# Nanobody variants against an Immunity protein 35 domain-containing protein

The target was an Immunity protein 35 domain-containing protein from Flavobacteriales.

Target sequence: MLTDKEMLEIAERFIRRVVDKSIEPMLYDNIIKKPYGNIYSFNSKESILTGNFNKSLVGNAPFLVEKETGRVVGFGTSGSLEDYLEAYENGTFTSALDTYWYPDEDRFDYK

Starting nanobody, numbered sequentially along the chain: EVQLLESGGGEVQPGGSLRLSCAASGFTISDYHMHWYRQAPGKQREWVSTISLSGSTYYAESVKGRFTISRDNAKNTLYLQMSSLRAEDTAVYYCARIDGYNPSSSVWGQGTLVTVKP

Predicted starting complex, target first:
Amino acid sequence: MLTDKEMLEIAERFIRRVVDKSIEPMLYDNIIKKPYGNIYSFNSKESILTGNFNKSLVGNAPFLVEKETGRVVGFGTSGSLEDYLEAYENGTFTSALDTYWYPDEDRFDYK
Amino acid sequence: EVQLLESGGGEVQPGGSLRLSCAASGFTISDYHMHWYRQAPGKQREWVSTISLSGSTYYAESVKGRFTISRDNAKNTLYLQMSSLRAEDTAVYYCARIDGYNPSSSVWGQGTLVTVKP
Repeated sequence: MLTDKEMLEIAERFIRRVVDKSIEPMLYDNIIKKPYGNIYSFNSKESILTGNFNKSLVGNAPFLVEKETGRVVGFGTSGSLEDYLEAYENGTFTSALDTYWYPDEDRFDYK
Repeated sequence: EVQLLESGGGEVQPGGSLRLSCAASGFTISDYHMHWYRQAPGKQREWVSTISLSGSTYYAESVKGRFTISRDNAKNTLYLQMSSLRAEDTAVYYCARIDGYNPSSSVWGQGTLVTVKP
């Protein structure tokens, strides 16, 4: 079982892995904690530090770091986070689980 | 009730140093990004520095190499060490916890005045 610090380190690696290298990413500090892991959101550092001026950072959907394994679950951008979390928690087959990232291998497993 | 209280402001000569403190209550500062902003007379409030929840530090270009943000988690206190102060650093300095999803939920201190004598 990973600690909050360990999950945060994975989340920090993930956003740098998925954001264009010309852009400095930053996690929001609004972290949703669940028994199964933590959900993070992110944006560009500039938009977070200057307020709500960047409306168009593509590919910045919320993601889950699983507490047991550290696997990252990328959620889609076309639905609500509540719907994605509900589907995840119920174990239902969903297109809402678009991407897995395995931090130890730096490997994506797409759906 | 969530509160932030700045202290440590004052008058200083150019080239001088000051350390600002921001005592937080009602929340644990290490769970959040913590920020310093400043507002000079007649100007808009501007971002100065941030320490992230992971401990990474960020600075506005105008203060890089002169200001250092830090925190003491045991005292629940944020700091801004200012050195090589210039006249353009004269401002009211605010610490803040910014809510990225709901800006009206952001928490601001009352501010502490730093005056760098001409």

All structures and effects on binding are computed estimates, presumably reasonable but never measured.

1. The first design changed H to N at position 33 in CDR1, and D to N at position 99 and Y to P at position 101 in CDR3. Binder H33 had rested against target M26 and D29, hydrogen-bonding to the backbone of target L27 and, through its own backbone, to D29. D99 had grazed target N30, while Y101 had contacted target N30 and hydrogen-bonded to S41. The edits were predicted to be strongly affinity-reducing. No reliable complex emerged, possibly because two anchors were disturbed at once.

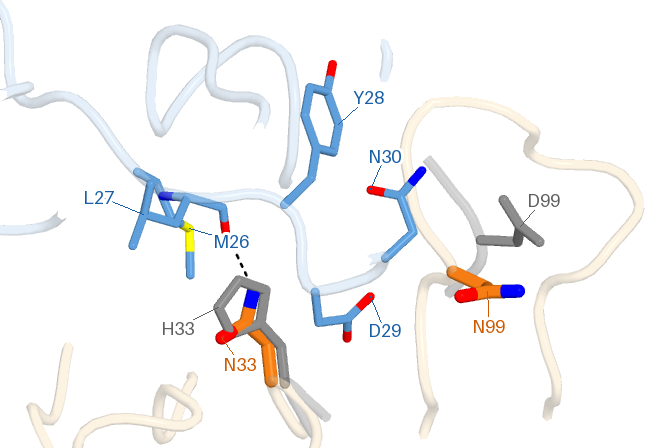
H to N at position 33 and D to N at position 99 near target M26 through N30, with old side chains gray, new ones orange and target residues blue. The close-ups each come from a single predicted structure, whose polar contacts are dashed; the text follows the consensus of the predictions, so the two can differ.

2. This design changed Y to Q at position 58 in CDR2, where the tyrosine had lain against target M26 and K45. The predicted verdict was much worse binding. The binder could not be placed with confidence, suggesting that a flexible amide cannot replace a broad ring against the methionine and the hydrocarbon stem of the lysine.

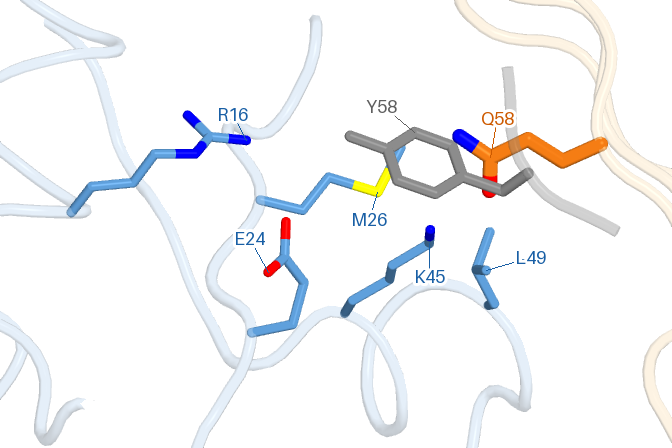
Y to Q at position 58, with target M26, K45 and L49.

3. The edits were Y to H at position 32, H to Y at position 33 and L to Y at position 53. In CDR1, Y32 had touched target D29 and H33 had held target M26, L27 and D29; in CDR2, L53 had met target L8 and D29. Against the starting design, the variant was predicted to bind far more weakly. Its placement was uncertain. The larger rings at 33 and 53 may have crowded the target, but the effects were not separated.

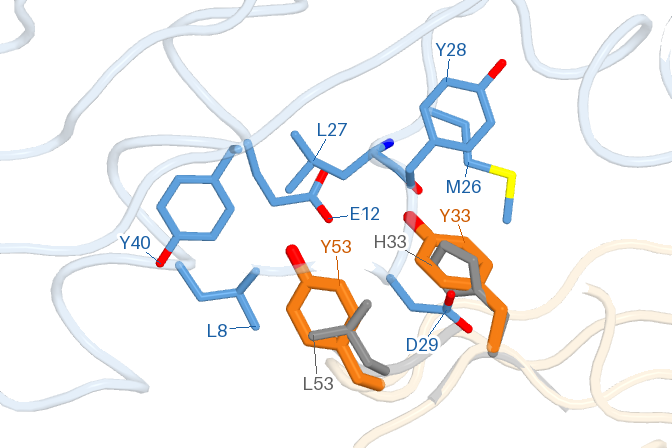
H to Y at position 33 and L to Y at position 53, overlaid on the earlier pose near target L8, M26 and D29.

4. This design combined Y to K at position 32 with S to V at position 54 in CDR2. Y32 had leaned on target D29, and S54 had touched target L8 and hydrogen-bonded to E12. The modelled association was essentially unaltered, and the starting design was retained. K32 kept contact with target D29 and bonded to its backbone, while V54 touched target L8 and E12 without a hydrogen bond. Both edits may have been tolerated, or a gain may have offset a loss.

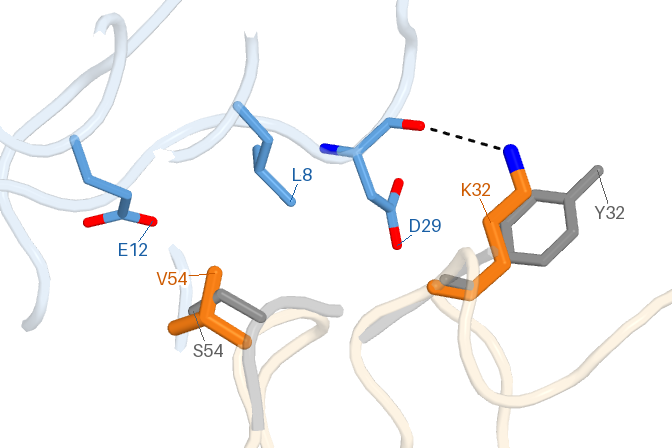
S to V at position 54 and Y to K at position 32, with target L8, E12 and D29.

5. The single edit was S to I at position 52, a CDR2 residue that had only brushed target M26. Introduced into the starting design, it severely impaired predicted binding. No dependable binding mode was found. A bulky, branched side chain probably did not fit in the space the serine had occupied.

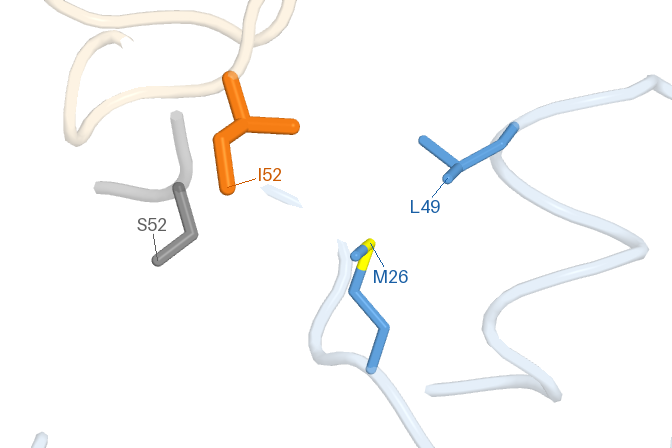
S to I at position 52, with target M26 and L49.

6. Y to H at position 32 was next made alone, replacing the ring that lay against target D29. Predicted affinity fell steeply, and the complex was poorly defined. This edit could therefore have sufficed for the loss in design 3. The contacts do not explain why histidine fared badly when lysine had been accommodated in design 4.

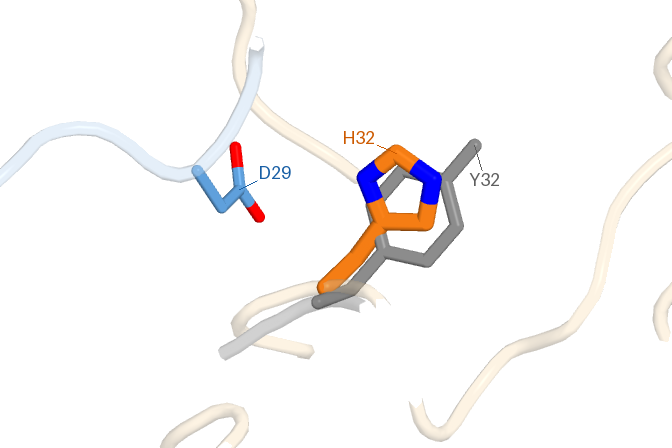
Y to H at position 32, beside target D29.

7. This design changed H to S at position 33, G to S at position 100 and Y to S at position 101. H33 had engaged target M26, L27 and D29; in CDR3, G100 had skimmed target Y28 and N30, and Y101 had met N30 and S41. The combination was computed to be strongly affinity-reducing. It gave no trustworthy complex, plausibly because serine was too short to replace the rings at 33 and 101.

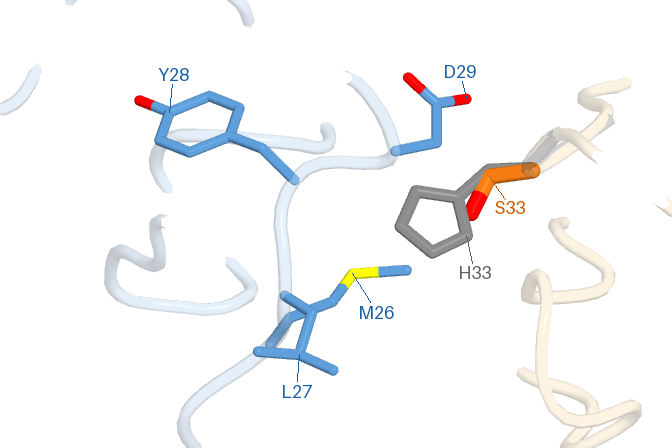
H to S at position 33, overlaid on the earlier pose beside target M26, L27, Y28 and D29.

8. The edits were H to N at position 33 and Y to F at position 101. H33 had hydrogen-bonded to target L27 and D29, and Y101 to target S41. Predicted binding worsened relative to the starting design. The new contacts could not be read reliably, and this design alone did not show which edit was responsible.

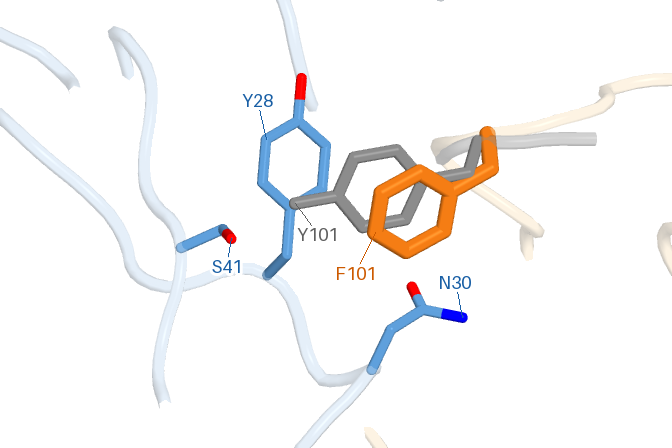
Y to F at position 101, overlaid on the earlier pose with target Y28, N30 and S41.

9. This design changed D to N at position 31 in CDR1, Y to S at position 58 and Y to N at position 101. Binder D31 had scarcely reached target D29, whereas Y58 had covered target M26 and K45, and Y101 target N30 and S41. The variant was expected to bind much more weakly than the best design so far. Its position on the target was unresolved. Removing two aromatic surfaces was a likely cause, consistent with design 2.

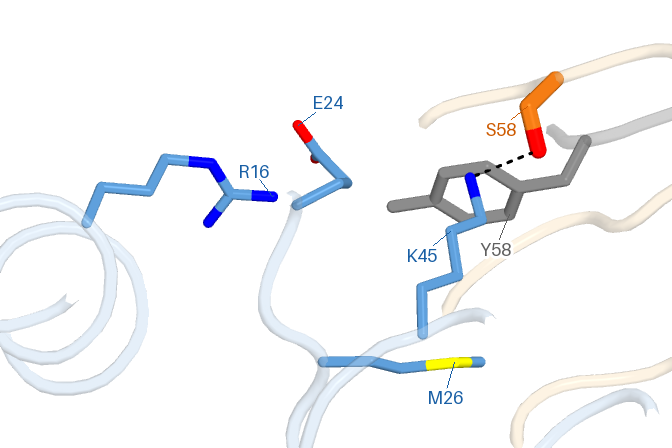
Y to S at position 58, with target R16, E24, M26 and K45.

10. The edits were Y to F at position 32, L to K at position 53 and S to D at position 54. Y32 had touched target D29, L53 had met target L8 and D29, and S54 had bonded to target E12. Together the edits greatly weakened the modelled association. No credible complex was obtained. Aspartate may have repelled target E12, and lysine may have suited the nonpolar target L8 poorly, but neither was tested alone.

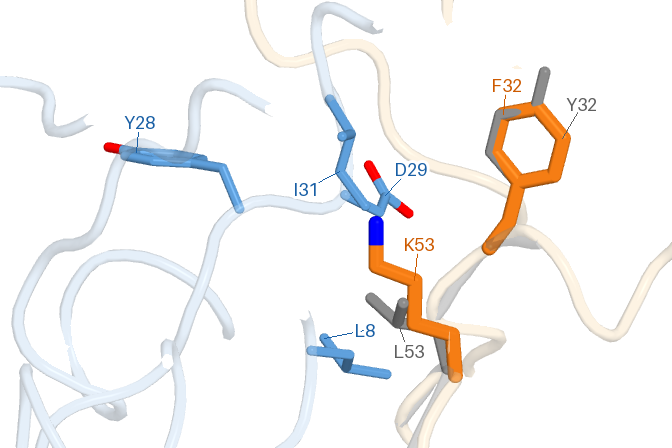
L to K at position 53 and Y to F at position 32, overlaid on the earlier pose with target L8, Y28, D29 and I31.

11. Y to F at position 101 was made alone, removing the hydroxyl from a residue that had touched target N30 and hydrogen-bonded to S41. The edit greatly boosted predicted binding, and this became the best design so far. F101 lost the hydrogen bond but kept both neighbours and added target Y28. The site appeared to reward nonpolar ring packing more than that bond. By comparison, H to N at position 33 was the likely liability in design 8.

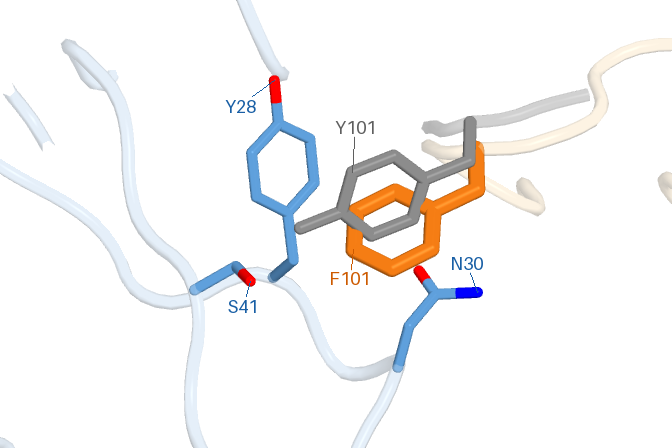
Y to F at position 101, with target Y28, N30 and S41.

12. With F101 carried forward, this design changed L to K at position 53 and Y to F at position 58. In that background, L53 had contacted target L8, and Y58 target K45 and L49. Predicted affinity dropped sharply, and the binder had no well-supported placement. A charge beside target L8, the missing hydroxyl at 58, or both could have been responsible.

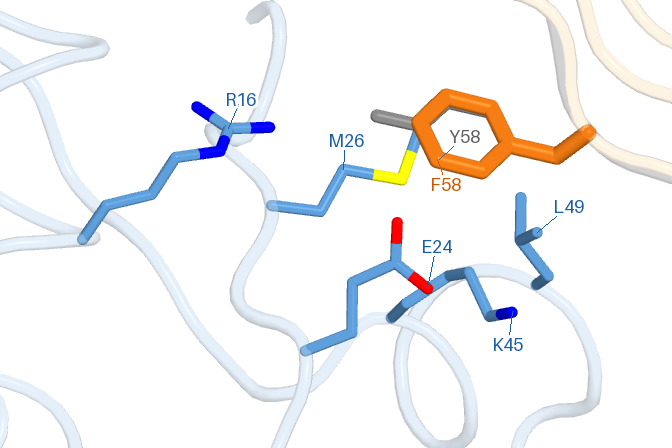
Y to F at position 58, overlaid on the earlier pose near target M26, K45 and L49.

13. This design paired H to N at position 33 with L to I at position 53. H33 had held target M26, L27 and D29, and L53 had rested on target L8. Relative to design 11, the pair was predicted to be strongly affinity-reducing. The interface could not be modelled reliably. As in design 8, asparagine may have failed to reproduce the histidine's packing and hydrogen bonding, although isoleucine could also have contributed.

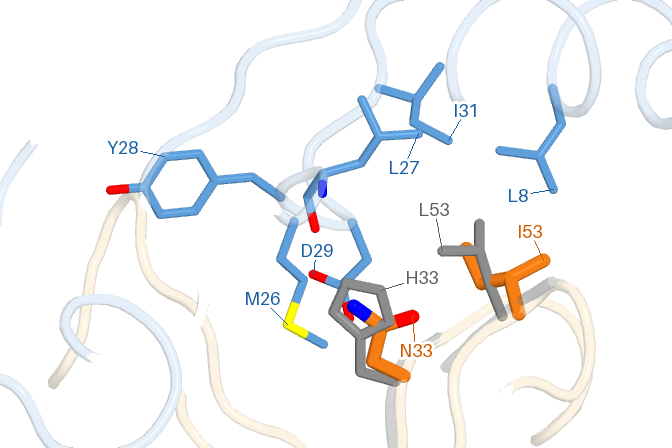
H to N at position 33 and L to I at position 53, overlaid on the earlier pose near target L8, M26, L27 and D29.

14. The edits were S to T at position 56 in CDR2 and G to H at position 100. S56 had made no consistent target contact, and G100 had only grazed target Y28 and N30. Predicted binding improved over design 11, and both edits were carried forward. T56 still lacked a stable contact, while H100 lay against target Y28 and I48. The added ring plausibly filled space that glycine had left empty, though its effect was not isolated.

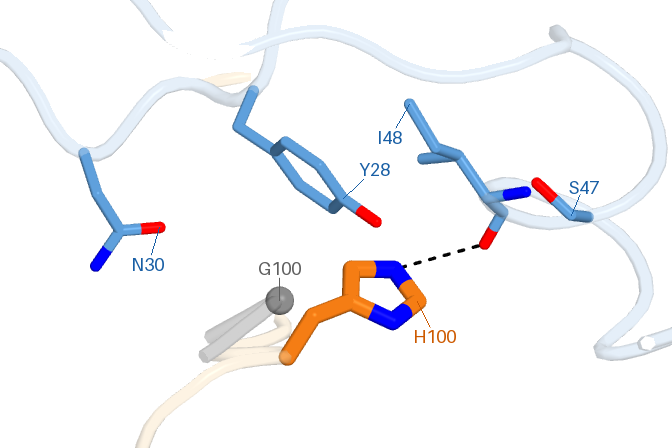
G to H at position 100, with target Y28, N30, S47 and I48.

15. This design changed H to W at position 35 in CDR1, and T to V at position 50 and T to L at position 57 in CDR2. Binder H35 had brushed target L49, binder T50 had pressed against it, and T57 had lacked a persistent contact. The variant was predicted to bind more tightly than the best design so far and replaced it. W35 covered target I48 and L49, V50 stayed against L49, and L57 gained no regular partner. A better nonpolar match to these helical residues was a likely reason, but the gain could be assigned only to the three edits together.

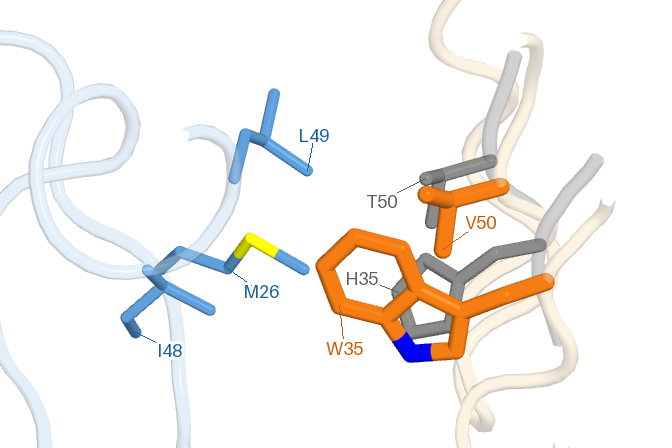
H to W at position 35 and T to V at position 50, with target M26, I48 and L49.

16. The edit D to E at position 31 lengthened a binder side chain that had made only glancing contact with target D29. Predicted affinity was roughly preserved, and the edit was not kept. E31 remained just as peripheral, so an extra methylene with the same charge presumably mattered little.

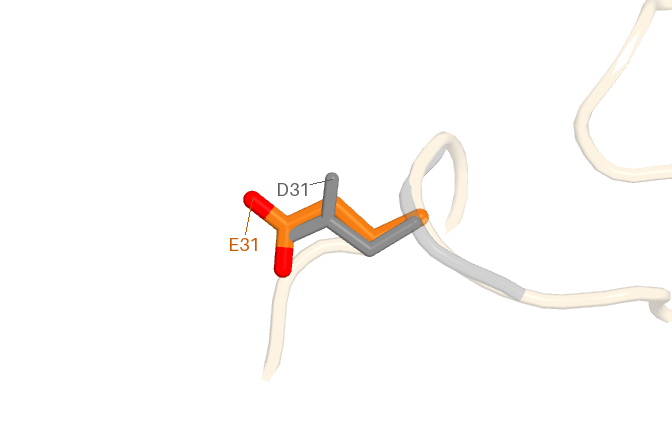
D to E at position 31, with no target residue near enough to be drawn.

Design 15 ranked best overall, with a confidently modelled interface and far better predicted binding than the start. It carried W35, V50, T56, L57, H100 and F101.

Final sequence: EVQLLESGGGEVQPGGSLRLSCAASGFTISDYHMWWYRQAPGKQREWVSVISLSGTLYYAESVKGRFTISRDNAKNTLYLQMSSLRAEDTAVYYCARIDHFNPSSSVWGQGTLVTVKP

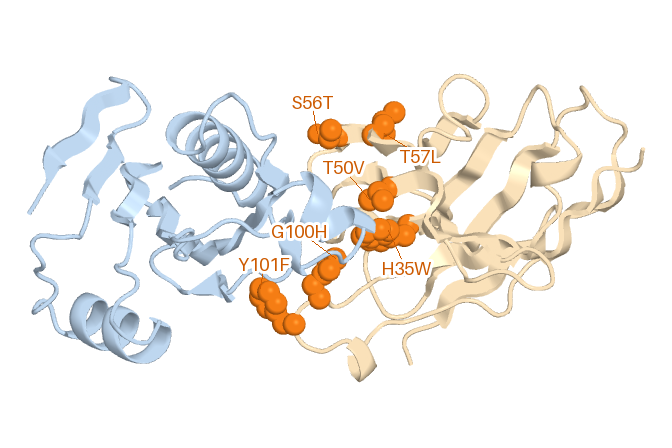
The whole final complex, with the target pale blue, the binder pale orange and side chains that differ from the start as orange spheres.

The predictions favored a binder that held the target's M26 to N30 loop with rings and hydrogen bonds. Binder H33 bonded to target L27 and D29, Y32 rested on D29, and D99 bonded to N30. H100 and F101 both met target Y28, with H100 also bonding to the backbone of target I48. Phenylalanine over tyrosine at 101 was the only gain traced to a single edit.

At the target's helical K45, I48 and L49, the favored binder surface was aromatic or nonpolar: W35, framework W47, V50 and Y58, the last also reaching target M26. Binder L53 supplied a nonpolar contact with target L8, and S54 a hydrogen bond to target E12.

The predictions disfavored bulky isoleucine at binder position 52, glutamine at 58 and histidine at 32, each tested alone. Less directly, combined edits argued against replacing H33, placing lysine at 53 or aspartate at 54, and giving up the aromatic ring at 101.